A tryptophan, set in a loop just after two aspartates and a threonine, is the most distinctive residue of the surface considered here. It belongs to the target, the bacterial phosphohistidine phosphatase SixA.

Target sequence: MKTLYIVRHAKSSWDHPHLDDIDRPLNKRGEKDAPEMGRRLKTRGIFPDLMVSSPANRALTTCKTIAKALDYPEDAININDQVYHAGENRLLKVVQDTDDTWLSLMIFGHNPGFTDFANSLANTRIDNIPTCGVFACTFDVQTWEEVDFGKGSLLFYDYPKKGKK

Starting sequence of the 88-residue minibinder: QPELKNLTLAEIKQIVKEARAALKELDRRGLDSPKVQNWRRNAIVVEEGAAVYEAAGGNVMPPQREMLRRLANRLAEQLAEMRAVLAQ

In silico complex, binder last:
């Protein structure tokens, strides 16, 4: 069995118009949401074998914040350029190319590709994964190469404002 | 099917020490393939997992304990692979 956690980066700032997109930092909402979602993941007893992040500042900062909450070593985070601006087919290849040493994988990146990927994997109909949303699914497979669209089973789906009001 | 060993904390620490030495030699020879990068990541996870386990007196959550056991066994296998590469 393989487990995949799909995490959209936390909310980013628009207060730095001189920065390239890849360098935009989290805003105050994102800085609050990322540790809270890390705490919820810890309460669920989740510890991923491998964390993979887009190099974008907003994605990597979200990843590092959640890693800290889970006592996951920052030095073990895999930064993978192929996740930046990735559509669902590229994301599938990133997942399929993962070494079978790892039974669980947590990836950090961007919409719309992440929402499309989650829906295609597990046949869900999520309109838009919110910032810092976590979509988790499992695959009854022995290797990451066997992961494919339609083979995922939804484990849970959580996001900062879930259950509020 | 290979059975996972119940490695002691001392055995895990020794495996990590030997793996880090082998990884340092691989780096010195300029060998930095995706496979070597994966070996390095596992060694980091096992070392930090052992440190957390030791600091808690073995009182860690079941997923962390099982992860440490499984990945430490895998690192022992990978150490043998590292040594085979270094012997060439």
């Amino acid at each position: 069995m393989k487990t995949l956690y799909i995490v959209r980066h936390a909310k980013s700032s628009w207060d730095h118009p001189h920065l390239d997109d890849i360098d935009r930092p989290l805003n105050k909402r994102g800085e609050k949401d990322a540790p809270e979602m890390g705490r919820r993941l810890k309460t669920r007893g989740i510890f991923p074998d491998l964390m993979v992040s887009s190099p974008a500042n907003r994605a990597l900062t979200t990843c590092k914040t959640i890693a800290k909450a889970l006592d996951y070593p920052e030095d073990a985070i895999n930064i993978n350029d192929q996740v930046y601006h990735a559509g669902e087919n590229r994301l599938l290849k990133v997942v399929q190319d993962t070494d079978d040493t790892w039974l669980s994988l947590m990836i950090f990146g961007h919409n719309p590709g992440f929402t499309d990927f989650a829906n295609s994997l597990a046949n869900t109909r999520i309109d838009n994964i919110p910032t810092c949303g976590v979509f988790a699914c499992t695959f009854d497979v022995q290797t990451w190469e066997e992961v494919d669209f339609g083979k995922g089973s939804l484990l849970f789906y959580d996001y900062p404002k879930k259950g509020k009001k | 099917q290979p059975e996972l060993k119940n490695l002691t904390l001392a055995e895990i620490k020794q495996i990590v020490k030997e793996a880090r030495a082998a990884l340092k030699e691989l780096d010195r020879r300029g060998l930095d393939s995706p496979k070597v990068q994966n070996w390095r990541r596992n060694a980091i996870v096992v070392e930090e997992g052992a440190a957390v386990y030791e600091a808690a007196g073995g009182n860690v959550m079941p997923p962390q304990r099982e992860m440490l056991r499984r990945l430490a066994n895998r690192l022992a296998e990978q150490l043998a692979e590292m040594r085979a590469v270094l012997a060439q």

All structures were computed, and the effects on binding are predictions that have not been tested by experiment. Each variant carried one substitution in the binder and was compared with the reference, the best design up to that point.

## Variant 1

Glu77 to Gln removed a negative charge from the binder's third helix. The starting design, which served as the reference, had no reliably modeled position on SixA, so no partners could be assigned to the glutamate. The substitution was expected to hurt binding. The variant's placement was also uncertain, leaving no contacts to explain the loss.

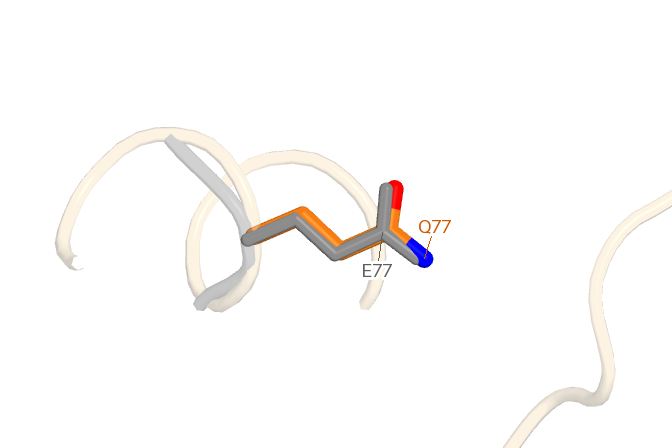
Glu77 to Gln, with no target residue near enough to draw; in the close-ups, the old side chain is gray, the new one orange and target residues blue. These views use one predicted model apiece and draw its polar contacts as dashes; the text goes by what most predictions agree on, which may be fewer bonds.

## Variant 2

Asn38 to Leu exchanged a polar amide in the second helix, with no established partners, for a hydrocarbon of similar size. Modeling indicated that this would hurt. Leucine suits helices but its side chain cannot form hydrogen bonds; without a dependable complex, the relevance of either property was unclear.

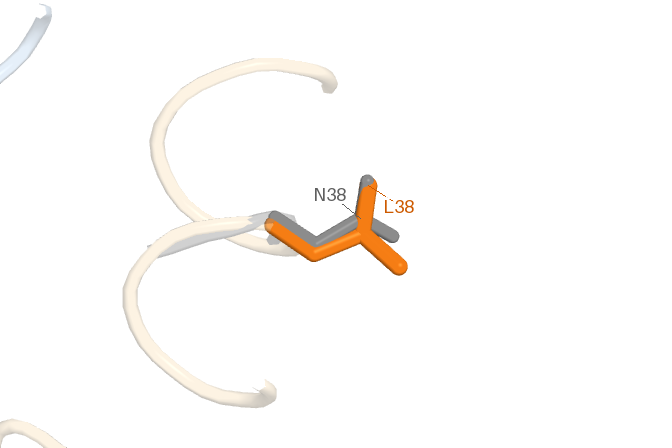
Asn38 to Leu, with no target residue close enough to show.

## Variant 3

In the third helix, Arg70 to Val replaced a long, positive side chain of unknown contacts with a short, branched one. The change was expected to hurt, and the binder still lacked a settled position. Valine's poor fit to helices may have contributed.

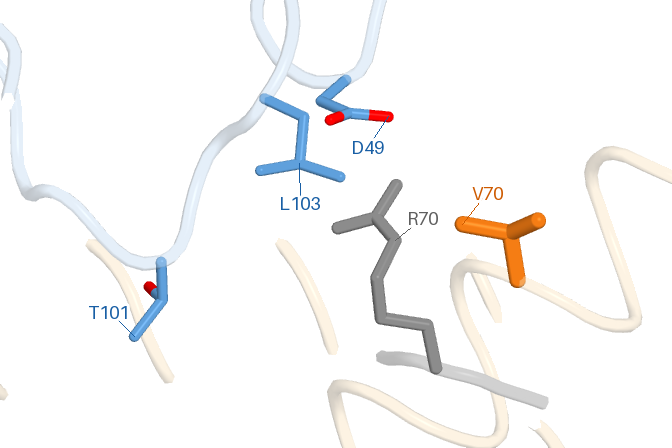
Arg70 to Val, shown with target Asp49, Thr101 and Leu103.

## Variant 4

Gln64 to Glu placed a negative charge early in the third helix, where the glutamine's partners were undetermined. This was predicted to hurt binding. The shape of the side chain hardly changed, which pointed to charge as a possible cause, but no trustworthy interface emerged to support the idea.

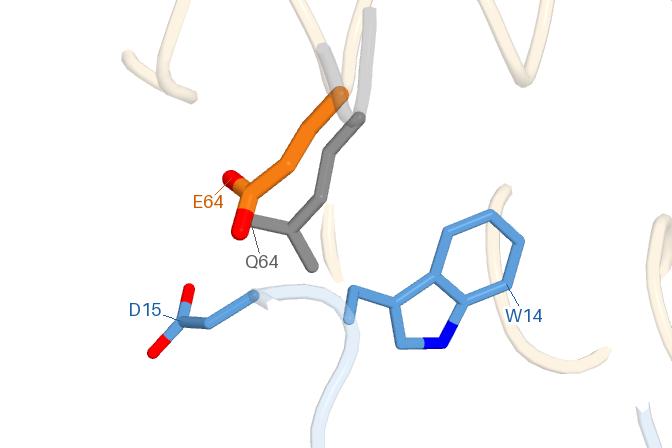
Gln64 to Glu, shown with target Trp14 and Asp15.

## Variant 5

Arg74 to His put a shorter, mostly neutral ring in the third helix in place of an arginine with no assignable contacts. The expected effect was to hurt binding. The complex remained too uncertain to show why.

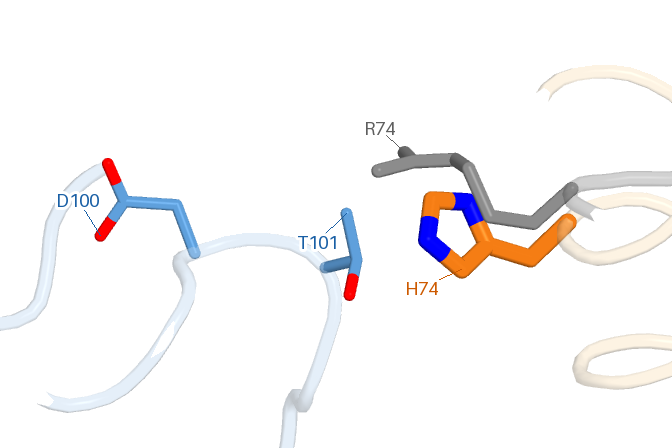
Arg74 to His, shown with target Asp100 and Thr101.

## Variant 6

Arg70 to Met kept a long, flexible side chain at this third-helix position, still without known partners, but removed its charge. It was expected to hurt, and it yielded no credible docking. Since methionine is well suited to helices, loss of the arginine itself was a simpler inference than helix destabilization for the two results here.

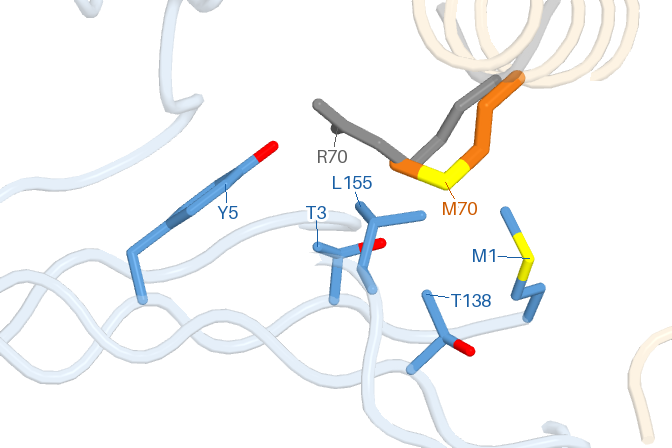
Arg70 to Met, shown with target Met1, Thr3, Tyr5, Thr138 and Leu155.

## Variant 7

Arg41 to Ile introduced a branched hydrophobic residue into the second helix. What the arginine touched could not be determined. According to the models, the substitution would hurt. Reach, charge and hydrogen bonding had all been given up together, and the unresolved complex could not distinguish among them.

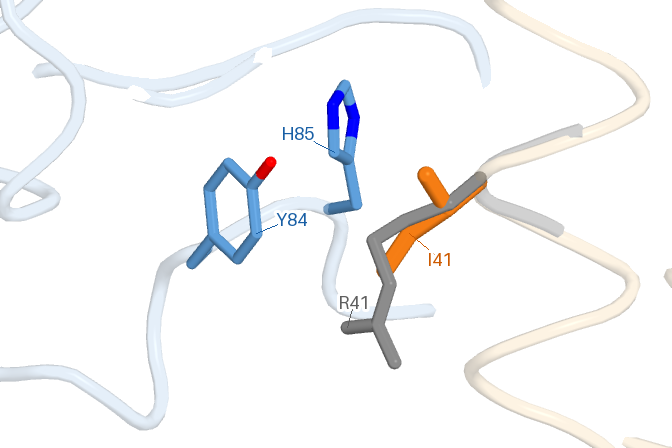
Arg41 to Ile, shown with target Tyr84 and His85.

## Variant 8

One turn farther along the second helix, Val45 to Glu made a small nonpolar residue, whose neighbors on SixA were unknown, larger and acidic. This was expected to hurt binding. No reliable contacts were available to account for the result.

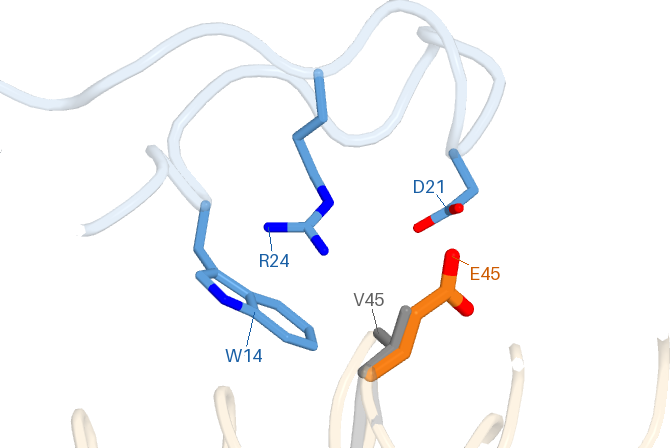
Val45 to Glu, shown with target Trp14, Asp21 and Arg24.

## Variant 9

Arg74 to Asp reversed the charge at a third-helix position that had no defined partners. The prediction was that it would hurt, and the binder's location stayed in doubt. Like histidine, aspartate lacks arginine's length and dependable positive charge, either of which might have mattered.

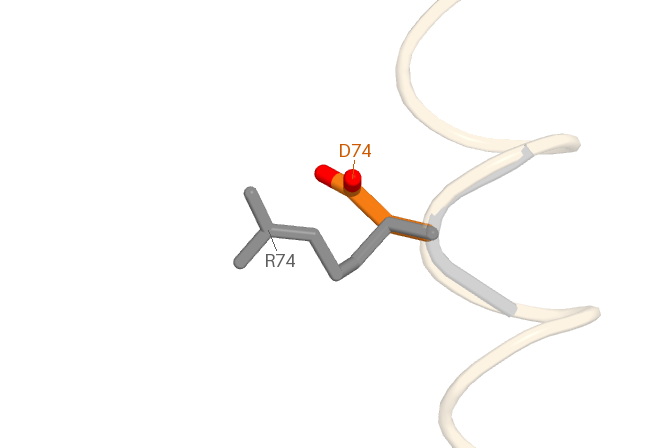
Arg74 to Asp, with no target residue within drawing distance.

## Variant 10

Asn38 to Phe brought an aromatic ring into the second helix, replacing an amide whose contacts were undefined. It was expected to hurt. The modeled complex offered no firm explanation, although both hydrophobic replacements at this position had removed side-chain hydrogen bonding. The starting design remained the reference.

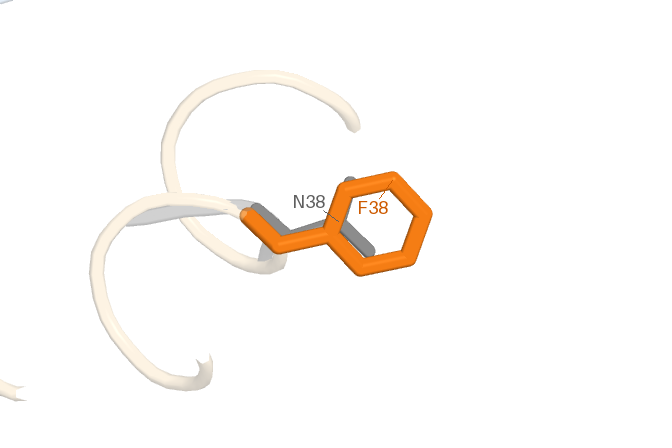
Asn38 to Phe, with no target residue nearby to draw.

## Variant 11

Gln64 to Asn shortened a third-helix side chain by one methylene while keeping its neutral amide. The glutamine had no identifiable partners. This substitution was expected to help binding, and the variant became the reference.

The binder now took up a well-defined modeled position, with Asn64 lying against target Phe47. A compact, uncharged side chain may have fitted beside that ring better than the longer glutamine or glutamate, though this one contact did not explain why the whole interface settled.

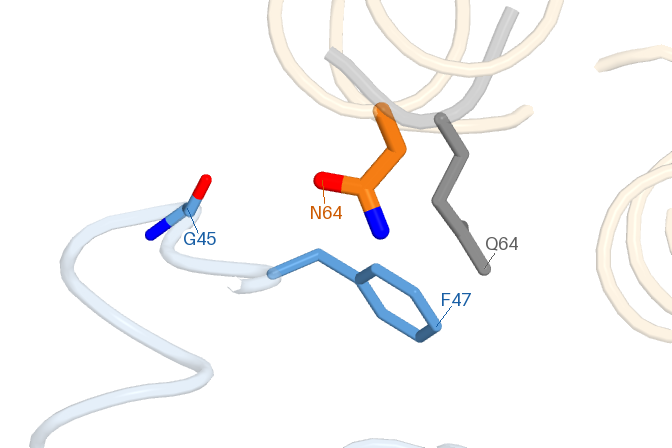
Gln64 to Asn, shown with target Gly45 and Phe47.

## Variant 12

Arg41 to Gln placed a shorter, neutral residue in the second helix. In the reference, the arginine rested against target Ala76, Asn78 and Trp102 and formed a hydrogen bond with Asn78. The substitution was expected to hurt substantially, and the binder lost its defined position. Arginine's long chain and flat, charged end probably spanned these residues in a way that neither glutamine nor isoleucine could.

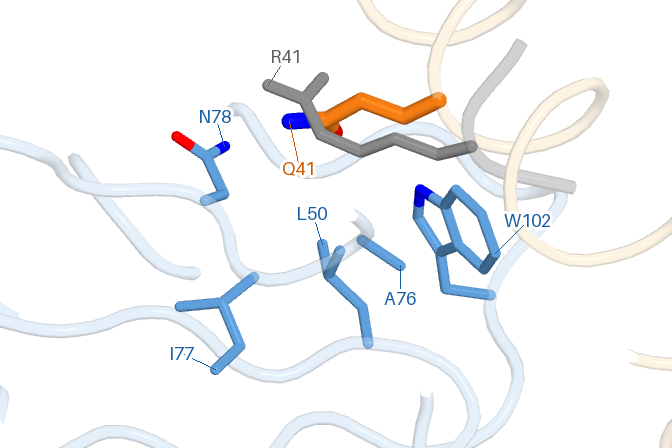
Arg41 to Gln, shown with target Leu50, Ala76, Ile77, Asn78 and Trp102.

## Variant 13

Arg74 to Glu reversed the charge of a third-helix residue that both touched and hydrogen-bonded to target Thr101. Modeling suggested that this would hurt severely, and the complex could no longer be placed with confidence. Thr101 follows target Asp99 and Asp100, so an acid may have been repelled there. Histidine had also been unfavorable, suggesting that arginine's reach or positive charge was useful in itself.

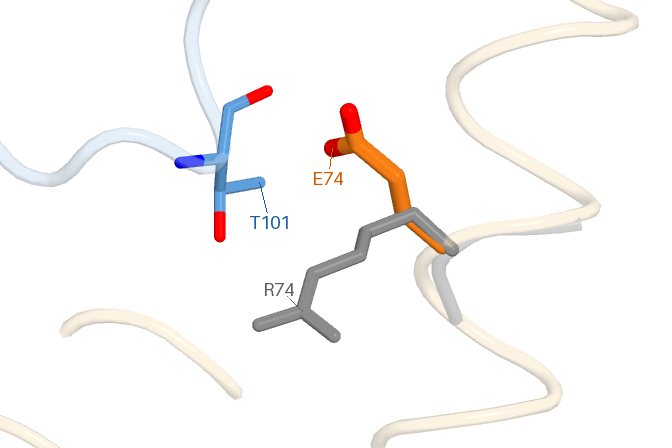
Arg74 to Glu, shown with target Thr101.

## Variant 14

Asn42 to Leu made a second-helix residue hydrophobic where it lay against target Trp102. The change was expected to help and was carried forward, together with Asn64, in the new reference.

Leu42 kept the tryptophan contact and added one with target Thr101. The asparagine had made no hydrogen bond to SixA, so none was sacrificed, and leucine probably offered a better nonpolar match to the indole ring and the threonine methyl group.

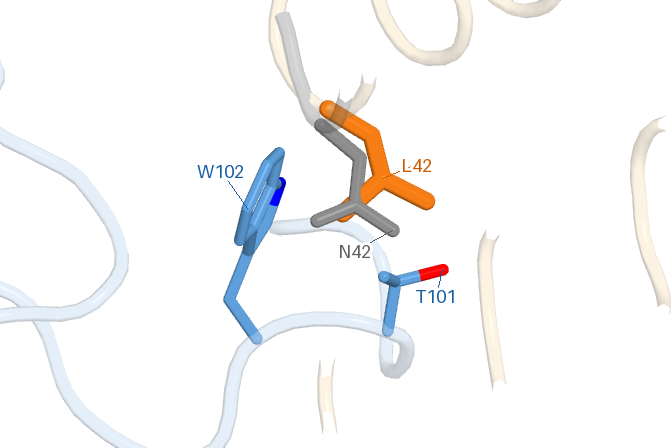
Asn42 to Leu, shown with target Thr101 and Trp102.

## Variant 15

Met67 to Arg introduced a positive charge into the third helix, where methionine had been in contact with target Phe47. It was expected to help greatly, and this variant became the reference.

Arg67 still lay against Phe47 but also hydrogen-bonded to the target backbone at Pro48, Leu70 and Asp71. Its hydrocarbon stem apparently took over methionine's role, while its guanidinium group could serve carbonyl oxygens in a loop and at the end of a helix. Elsewhere, binder Asn38 gained a hydrogen bond to target Thr101. Binder Arg41 gained contact with target Leu50 and traded its hydrogen bond to Asn78 for one to the Ala76 backbone. Some of the predicted benefit may therefore have come from a wider adjustment of the interface.

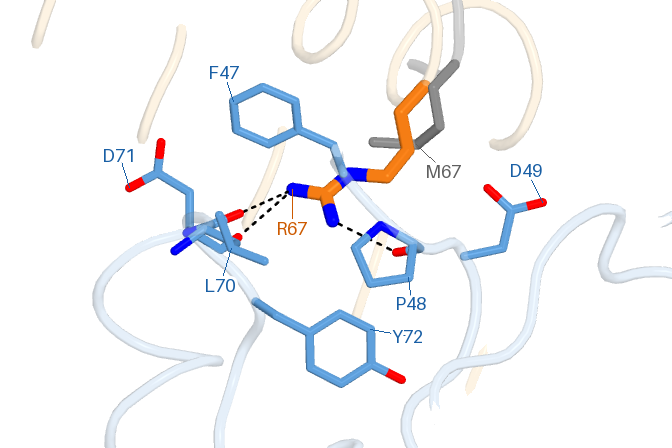
Met67 to Arg, shown with target Phe47, Pro48, Asp49, Leu70, Asp71 and Tyr72.

## Variant 16

Glu48 to Ala trimmed a second-helix side chain that touched target Pro73. This was expected to make little difference, and the reference was retained. Alanine still reached the proline, suggesting that the contact needed only the base of the side chain and that the carboxylate added little.

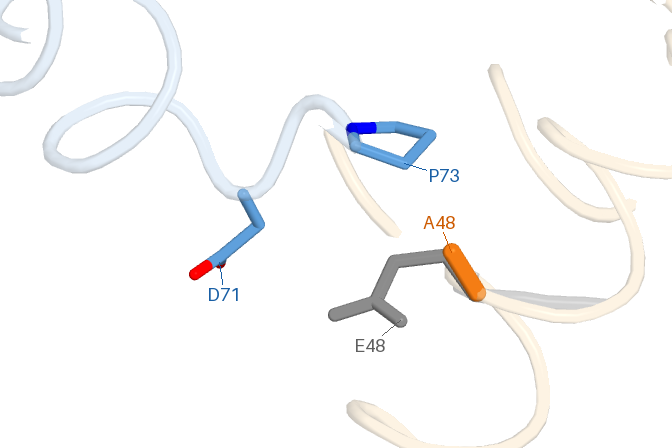
Glu48 to Ala, shown with target Asp71 and Pro73.

## What the predictions favored

The best design was variant 15, which combined Gln64 to Asn, Asn42 to Leu and Met67 to Arg. Its interface was modeled with confidence, and its predicted binding was far better than that of the starting design.

Final sequence: QPELKNLTLAEIKQIVKEARAALKELDRRGLDSPKVQNWRRLAIVVEEGAAVYEAAGGNVMPPNRERLRRLANRLAEQLAEMRAVLAQ

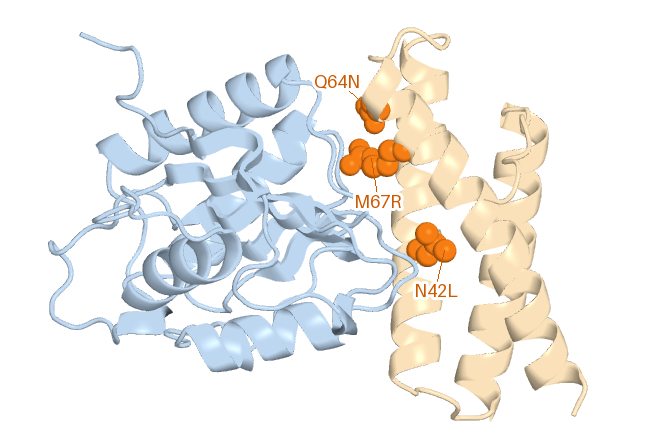
The whole final complex, with the target pale blue, the binder pale orange and side chains differing from the start as orange spheres.

The modeled interface rested on the binder's second and third helices and centered on two aromatic residues of SixA. At target Phe47, the predictions favored a short, neutral amide at binder position 64, which in the final complex also hydrogen-bonded to target Asp71, and an arginine at 67 that could both cover the ring and reach the target backbone. Binder Met61 and Pro63 flanked the same ring. At target Trp102, they favored hydrophobic leucine at binder position 42 and the long arginine at 41, with binder Leu71 adding contact.

Polar partners lined the acidic parts of the site. Binder Asn38 hydrogen-bonded to target Asp99, Thr101 and Trp102, while binder Lys35 and Arg70 formed salt bridges with Asp99 and Asp49, respectively. Binder Arg74 lay against target Thr101, and binder Val45 against target Tyr72. Binder position 48 tolerated alanine.

The predictions argued most strongly against glutamine at binder position 41 and glutamate at 74. They also disfavored the other replacements tried for Arg41, Arg70 and Arg74, hydrophobic residues at 38, glutamate at 45 or 64, and glutamine at 77, although those were tested before the binder had a defined position. Overall, they favored nonpolar surface against the target's aromatic rings, surrounded by arginines and amides able to meet its carboxylates and backbone.